User: The target is the RBP protein from Aspergillus tanneri.

Target sequence: MAELLHSSTIPTIPTIPAKIPALSEPTNVEGRYRWMLTPTERSRVALMLHCDVSEITLDSIVMRQDREACNGCGKYVGLDDFVYNAKRLGVHSPAFMIDVLRECGESNGNMRKTGQSHILECSECGSMYKKRYAYV

Starting minibinder: MILDSSPKLRIEIDDEYFYIYFRKSRIYIEREALDEFLKEEGMSLEEFVDFYKNPGGLSIFILYPLPPGAKEERR

The two are predicted to dock like this:
Amino acid sequence: MAELLHSSTIPTIPTIPAKIPALSEPTNVEGRYRWMLTPTERSRVALMLHCDVSEITLDSIVMRQDREACNGCGKYVGLDDFVYNAKRLGVHSPAFMIDVLRECGESNGNMRKTGQSHILECSECGSMYKKRYAYV
Amino acid sequence: MILDSSPKLRIEIDDEYFYIYFRKSRIYIEREALDEFLKEEGMSLEEFVDFYKNPGGLSIFILYPLPPGAKEERR
């Protein structure tokens, strides 16, 4: 039995299925949510794009939906799930995605009425998120 | 012909291909494949092009998969 290392700092426990307010907030524009990007999201994006996490400087993205928890594993949808799905489809190179993330300033008003919405696989377990997600 | 242009992004179309130029990258897809995608999505080419308006539209690139057949060249 090994009781070294303080285990309280290694979170593998499933999250409580309540929405976490610090993960998103409404914006000035009705029907828009600002997803505050977490350190974990940034780290996973950097891993997926084979770059240093310091290159992921974007602080938030604006979405038409609030975050949901995956029915399979409880993971809240994030930028990492979008990058995972974009990589799975194979259209954009990691280098291109890094360029886009670096150039993203504050999200502005690409208001797509019929907008492309996406059904996403959860990047941790492969279950499909229930909502379709659309950018603003 | 050039459909849209900005300091960061240029969109062109010819008889065979639709092109998006951004930084060191060119994304391109055959016109026929794009037309089929747009028909399935119920979207006009104008709406699709408007999607990429600088700067708000560029964030969608990373998260908006193009139909199969789209290709990227860098340099």

Expert: All structures and binding effects here are computational predictions, not experimental measurements.

User: In the first round, could the binder mutation Phe51Ile weaken the interaction?

Expert: Unlikely; predicted binding stays similar. In the binder's second helix, Phe51 rests against target Arg112 and Gln116, whereas isoleucine only grazes Gln116. Binder Asp50 picks up the Arg112 contact, perhaps compensating. The starting design is kept.

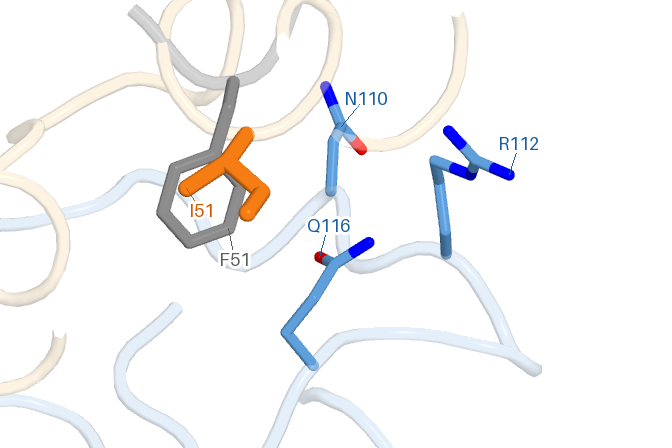
Phe51Ile near target Arg112 and Gln116, with the old side chain gray, the new one orange and target residues blue. Throughout, dashed lines are the polar contacts of just the one model drawn; the description keeps to bonds found in a majority of the models.

User: Is binding lower or higher after Ser59Leu?

Expert: Higher, by prediction. Ser59, in the third helix, scarcely reaches target Val100 and Cys104. Leucine settles against target Leu58, Ile61, Cys104 and Tyr135 as the binder shifts, probably covering a nonpolar patch that serine is too small and polar to fill. This becomes the best design so far.

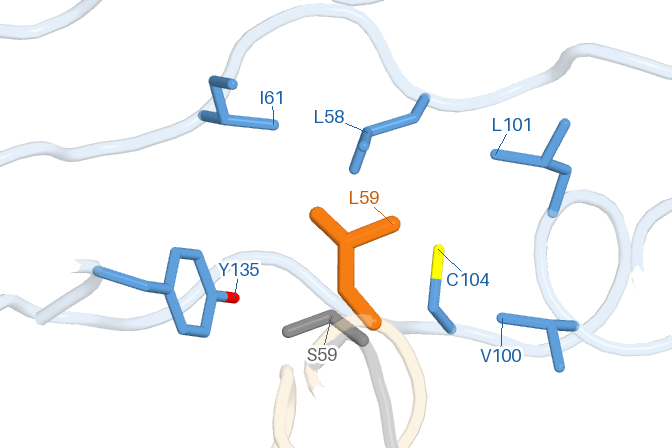
Ser59Leu among target Leu58, Ile61, Val100, Cys104 and Tyr135.

User: Does Phe61Gly gain or lose affinity compared with that design?

Expert: It loses predicted affinity. Phe61, also in the third helix, lies against target His92, Phe96 and Val100; glycine offers only a backbone hydrogen bond to His92. Removing the ring likely leaves a gap, and glycine may loosen the helix.

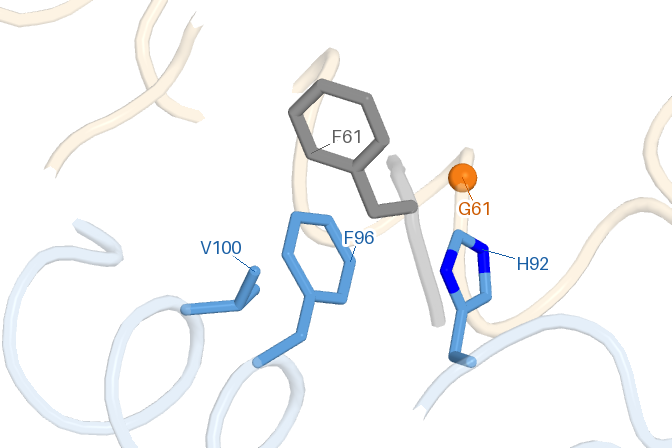
Phe61Gly beside target His92, Phe96 and Val100.

User: Could Ile62Met weaken the interaction?

Expert: Yes, it is predicted to. From the third helix, Ile62 fits among target Phe82, Val83, Met97, Val100 and Leu101. Methionine instead meets target Met63, Phe82 and Tyr135, suggesting that this hydrophobic pocket holds a compact, branched side chain better.

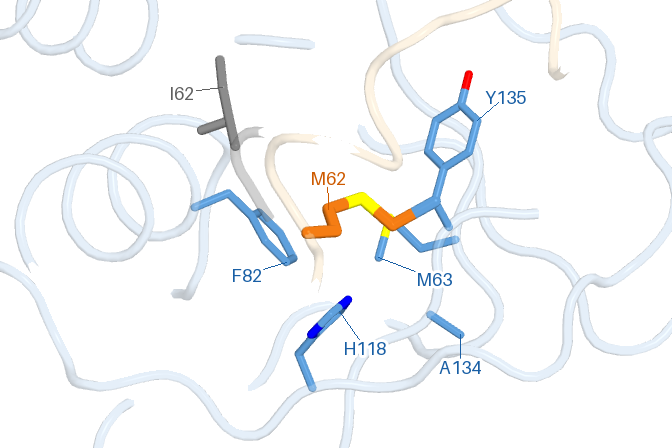
Ile62Met near target Met63, Phe82 and Tyr135, with the old binder laid onto the new pose.

User: Is binding lower or higher after Tyr64Leu?

Expert: Neither; it is computed to be essentially the same. The loop residue Tyr64 touches target Gly115, Gln116 and Tyr135, hydrogen bonding to the backbones of Gly115 and Tyr135. Leucine trades all this for target His118, so those bonds appear dispensable. Tyrosine stays for the next round.

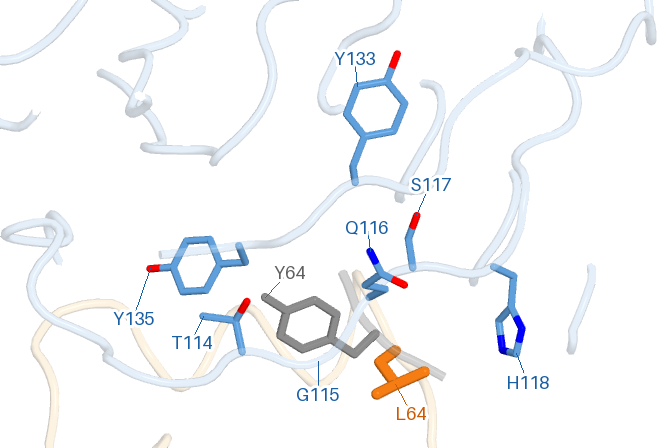
Tyr64Leu near target Gly115, Gln116, His118 and Tyr135.

User: Explain whether Lys8Val gains or loses affinity.

Expert: It is predicted to lose a great deal. Lys8, in a loop, donates a hydrogen bond to the backbone of target Glu103, which valine's side chain cannot do. However, the variant cannot be placed reliably on the target, so the cause is uncertain.

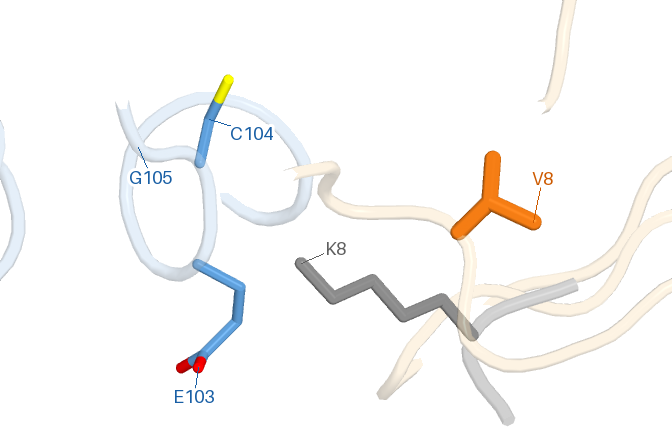
Lys8Val near target Glu103, Cys104 and Gly105.

User: Could Ile27Gly weaken the interaction?

Expert: Yes, modelled binding falls sharply. Ile27, on the fourth strand, leans on target Phe96, while glycine makes no lasting contact. The mutation probably uncovers part of that aromatic ring and may also destabilize the strand.

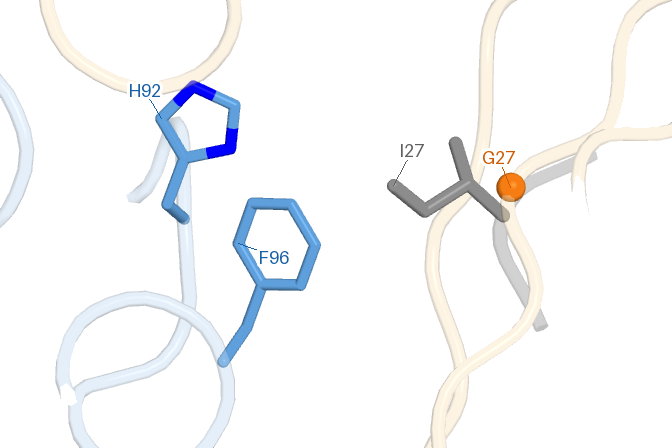
Ile27Gly beside target His92 and Phe96.

User: Is binding lower or higher after Leu59Tyr?

Expert: Lower, in the predictions. Tyrosine keeps target Ile61, Cys104 and Tyr135 and hydrogen bonds to the backbone of target Gly105. But it loses target Leu58, and binder Pro55 gives up its own bond to Gly105. The bulkier ring seems to fit less well.

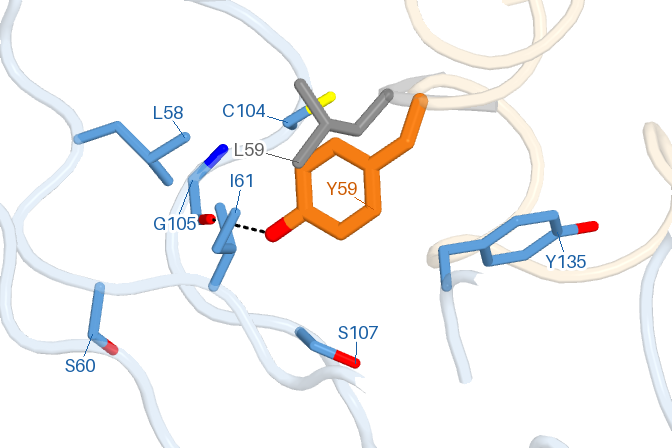
Leu59Tyr among target Leu58, Ile61, Cys104, Gly105 and Tyr135.

User: Does Phe61Gln gain or lose affinity against the best design so far?

Expert: It is expected to lose affinity. Glutamine still reaches target His92 and Phe96, with a backbone hydrogen bond to His92, but misses Val100. Together with the glycine result, this suggests a need for a large nonpolar face here.

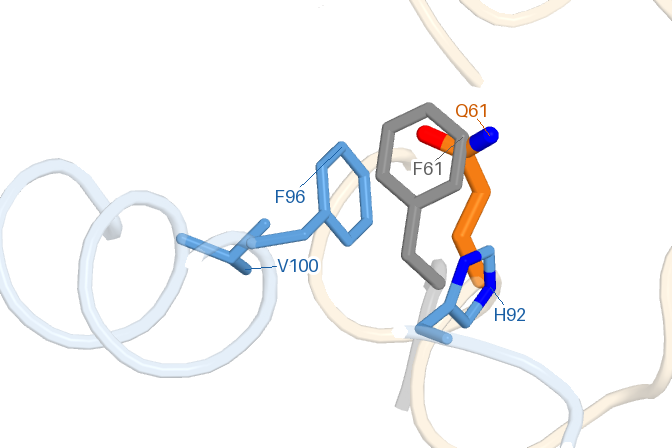
Phe61Gln beside target His92, Phe96 and Val100.

User: Could Leu63Ser weaken the interaction?

Expert: Yes, weaker binding is predicted. Leu63, in the third helix, contacts target Phe82 and Tyr135. Serine keeps Phe82 and hydrogen bonds to target His118, which apparently cannot replace leucine's packing against both rings.

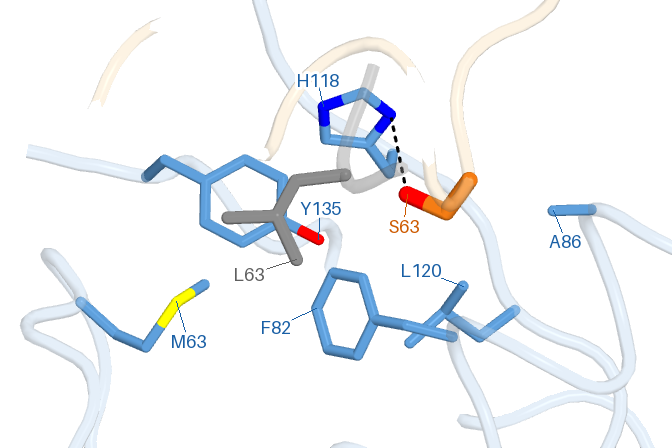
Leu63Ser near target Phe82, His118 and Tyr135.

User: Is binding lower or higher after Leu59Lys?

Expert: Much lower, as modelled. The binder shifts, and lysine lies along target Val100, Cys104 and Tyr135, abandoning target Leu58 and Ile61. A charge is probably costly on this nonpolar patch, so Leu59 stays.

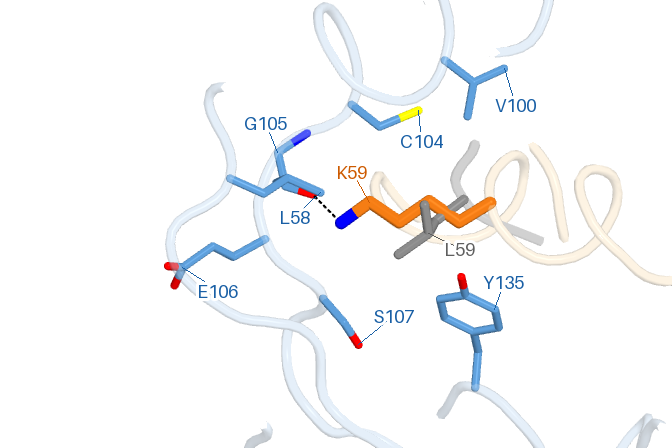
Leu59Lys near target Leu58, Val100, Cys104 and Tyr135.

User: Explain whether Ile60Gln gains or loses affinity.

Expert: It gains predicted affinity. Ile60, in the third helix, only brushes target Met111 and Tyr135, whereas glutamine sits against Tyr135. Its longer, helix-friendly side chain may reach the ring more easily. Other contacts change too, with binder Ala70 now meeting target Val91. Gln60 joins Leu59 in the best design so far.

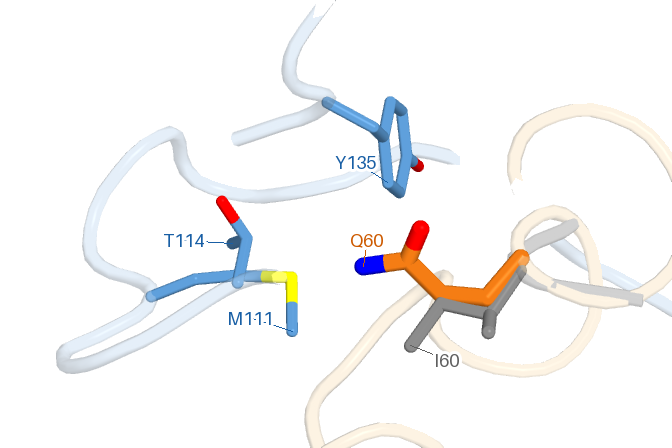
Ile60Gln near target Met111, Thr114 and Tyr135.

User: On this new background, could Ile62Met weaken the interaction?

Expert: Yes, predicted binding weakens again. Methionine keeps target Met97, Val100 and Leu101 and adds Phe96, but loses Phe82 and Val83. It seems to cover just one side of the pocket that isoleucine spans.

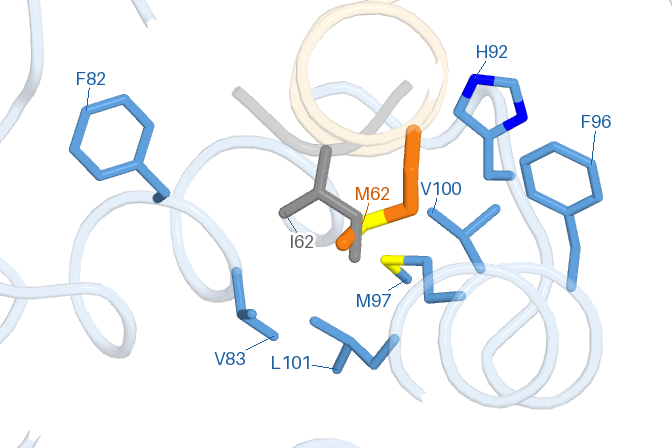
Ile62Met among target Phe82, Val83, Phe96, Met97, Val100 and Leu101.

User: Is binding lower or higher after Ala70Gly?

Expert: It is computed to be lower. Ala70, in a loop, rests on target Val91, which glycine hardly reaches. The missing methyl group and a floppier loop may outweigh the contacts gained elsewhere.

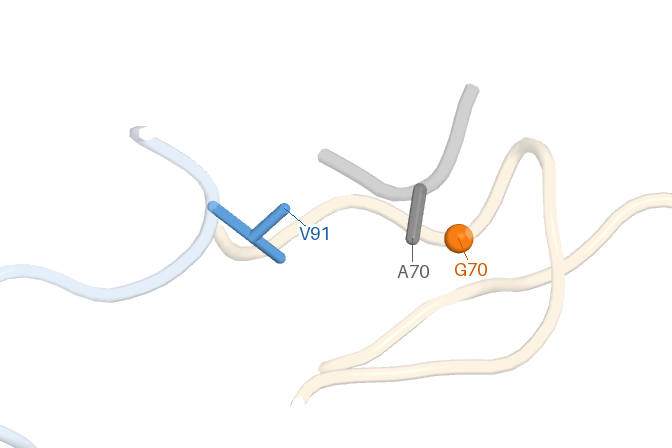
Ala70Gly beside target Val91.

User: Does Ile27Arg gain or lose affinity?

Expert: It loses heavily in predicted affinity. Ile27 now touches target His92 and Phe96. Arginine hydrogen bonds to His92 and keeps Phe96, but binder Phe61 loses target Val100, and binder Ile62 loses target Phe82 and Val83. The long, charged side chain likely disturbs the hydrophobic center of the interface.

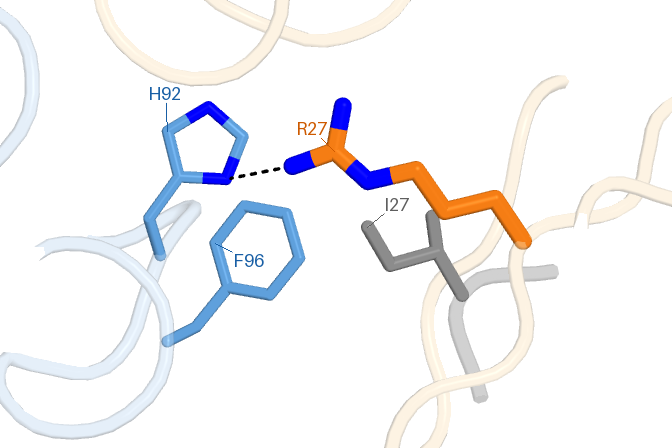
Ile27Arg beside target His92 and Phe96.

User: Could Tyr64Phe weaken the interaction?

Expert: Unlikely; it is predicted to strengthen it. In this design, Tyr64 contacts only target Gly115 and Gln116. Phenylalanine keeps both and adds target Ser117, Tyr133, Ala134 and Tyr135. Without the hydroxyl, the ring can plausibly nestle further between these loop segments. Phe64 is carried forward with Leu59 and Gln60.

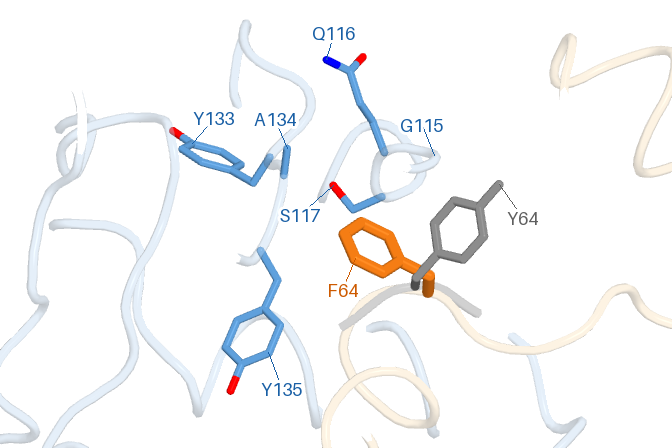
Tyr64Phe among target Gly115, Gln116, Ser117, Tyr133, Ala134 and Tyr135.

User: Is binding lower or higher after Phe51Val?

Expert: Lower, by prediction. Phe51 now touches target Thr114, and valine touches both Thr114 and Met111, so local contacts don't explain the drop. Binder Leu66 does lose its hold on target His92, and valine may suit the helix less well than phenylalanine or the isoleucine tolerated earlier.

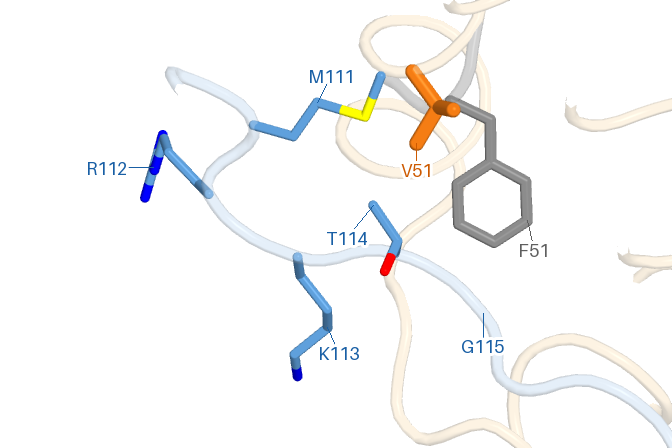
Phe51Val near target Met111 and Thr114.

User: Explain whether Leu66Thr gains or loses affinity.

Expert: It is expected to lose affinity. The loop residue Leu66 lies against target His92 and hydrogen bonds to it through the binder backbone. Threonine touches target Val91 and His92 but lacks that bond, and binder Pro65 leaves target Ala86 and Leu89, suggesting a less well seated loop.

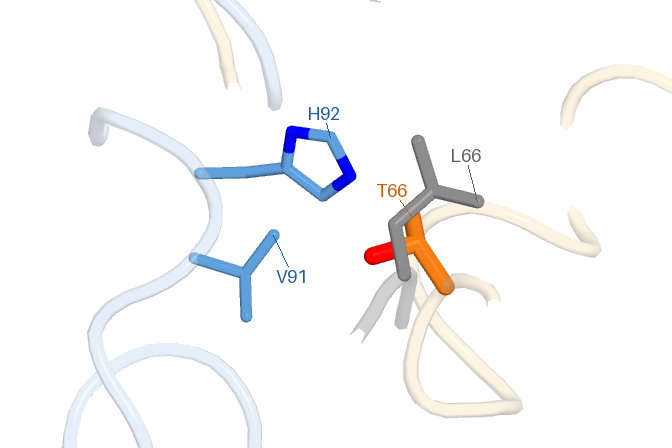
Leu66Thr beside target Val91 and His92.

User: With Phe64 in place, could Ile62Met weaken the interaction?

Expert: Yes, and the predicted loss is large. Methionine again exchanges target Phe82 and Val83 for Phe96. Binder Phe61 also loses target Val100, and binder Gly56 loses its backbone hydrogen bond to target Tyr135. In this pocket, shape appears to matter as well as hydrophobicity.

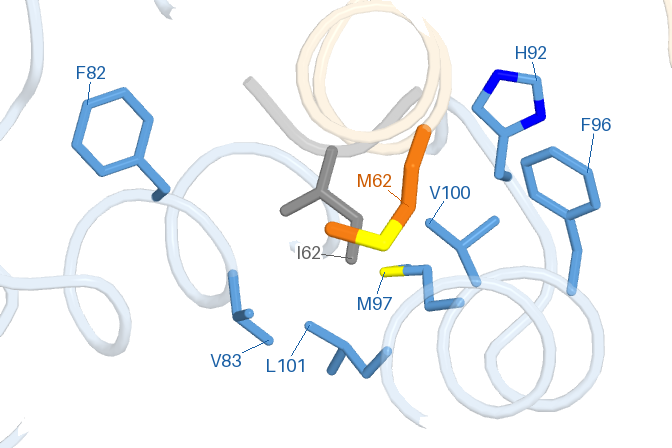
Ile62Met among target Phe82, Val83, Phe96, Met97, Val100 and Leu101.

User: Which design is best overall?

Expert: The one carrying Ser59Leu, Ile60Gln and Tyr64Phe. It is predicted to bind far better than the starting design, with a confidently modelled interface.

Its sequence: MILDSSPKLRIEIDDEYFYIYFRKSRIYIEREALDEFLKEEGMSLEEFVDFYKNPGGLLQFILFPLPPGAKEERR

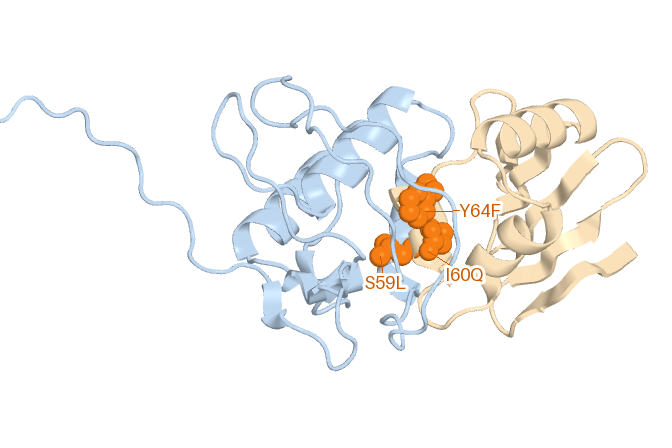
The final complex, with the target pale blue, the binder pale orange and side chains that differ from the start as orange spheres.

User: What does this target want from a binder?

Expert: The predictions favor closely fitted hydrophobic side chains along the binder's third helix. Leucine suits position 59, against target Leu58, Ile61 and Tyr135. Phenylalanine at 61 covers target His92, Phe96 and Val100, isoleucine at 62 spans the pocket between target Phe82 and Leu101, and leucine at 63 meets target Phe82 and Tyr135.

Around that core, they favor binder Ile27 on target Phe96, binder Gln60 beside target Tyr135, and a ring without a hydroxyl at binder position 64. Binder Lys8, Phe51, Leu66 and Ala70 are worth keeping, for less certain reasons. Binder Arg23 and Arg74 form modelled salt bridges with target Glu103 and Asp99, respectively, though no round tests them.

The predictions disfavor glycine at binder positions 27, 61 and 70, positive charge at 27 or 59, tyrosine at 59 and methionine at 62. They also argue against giving up nonpolar packing for a new hydrogen bond, as with Gln61 and Ser63 in the binder.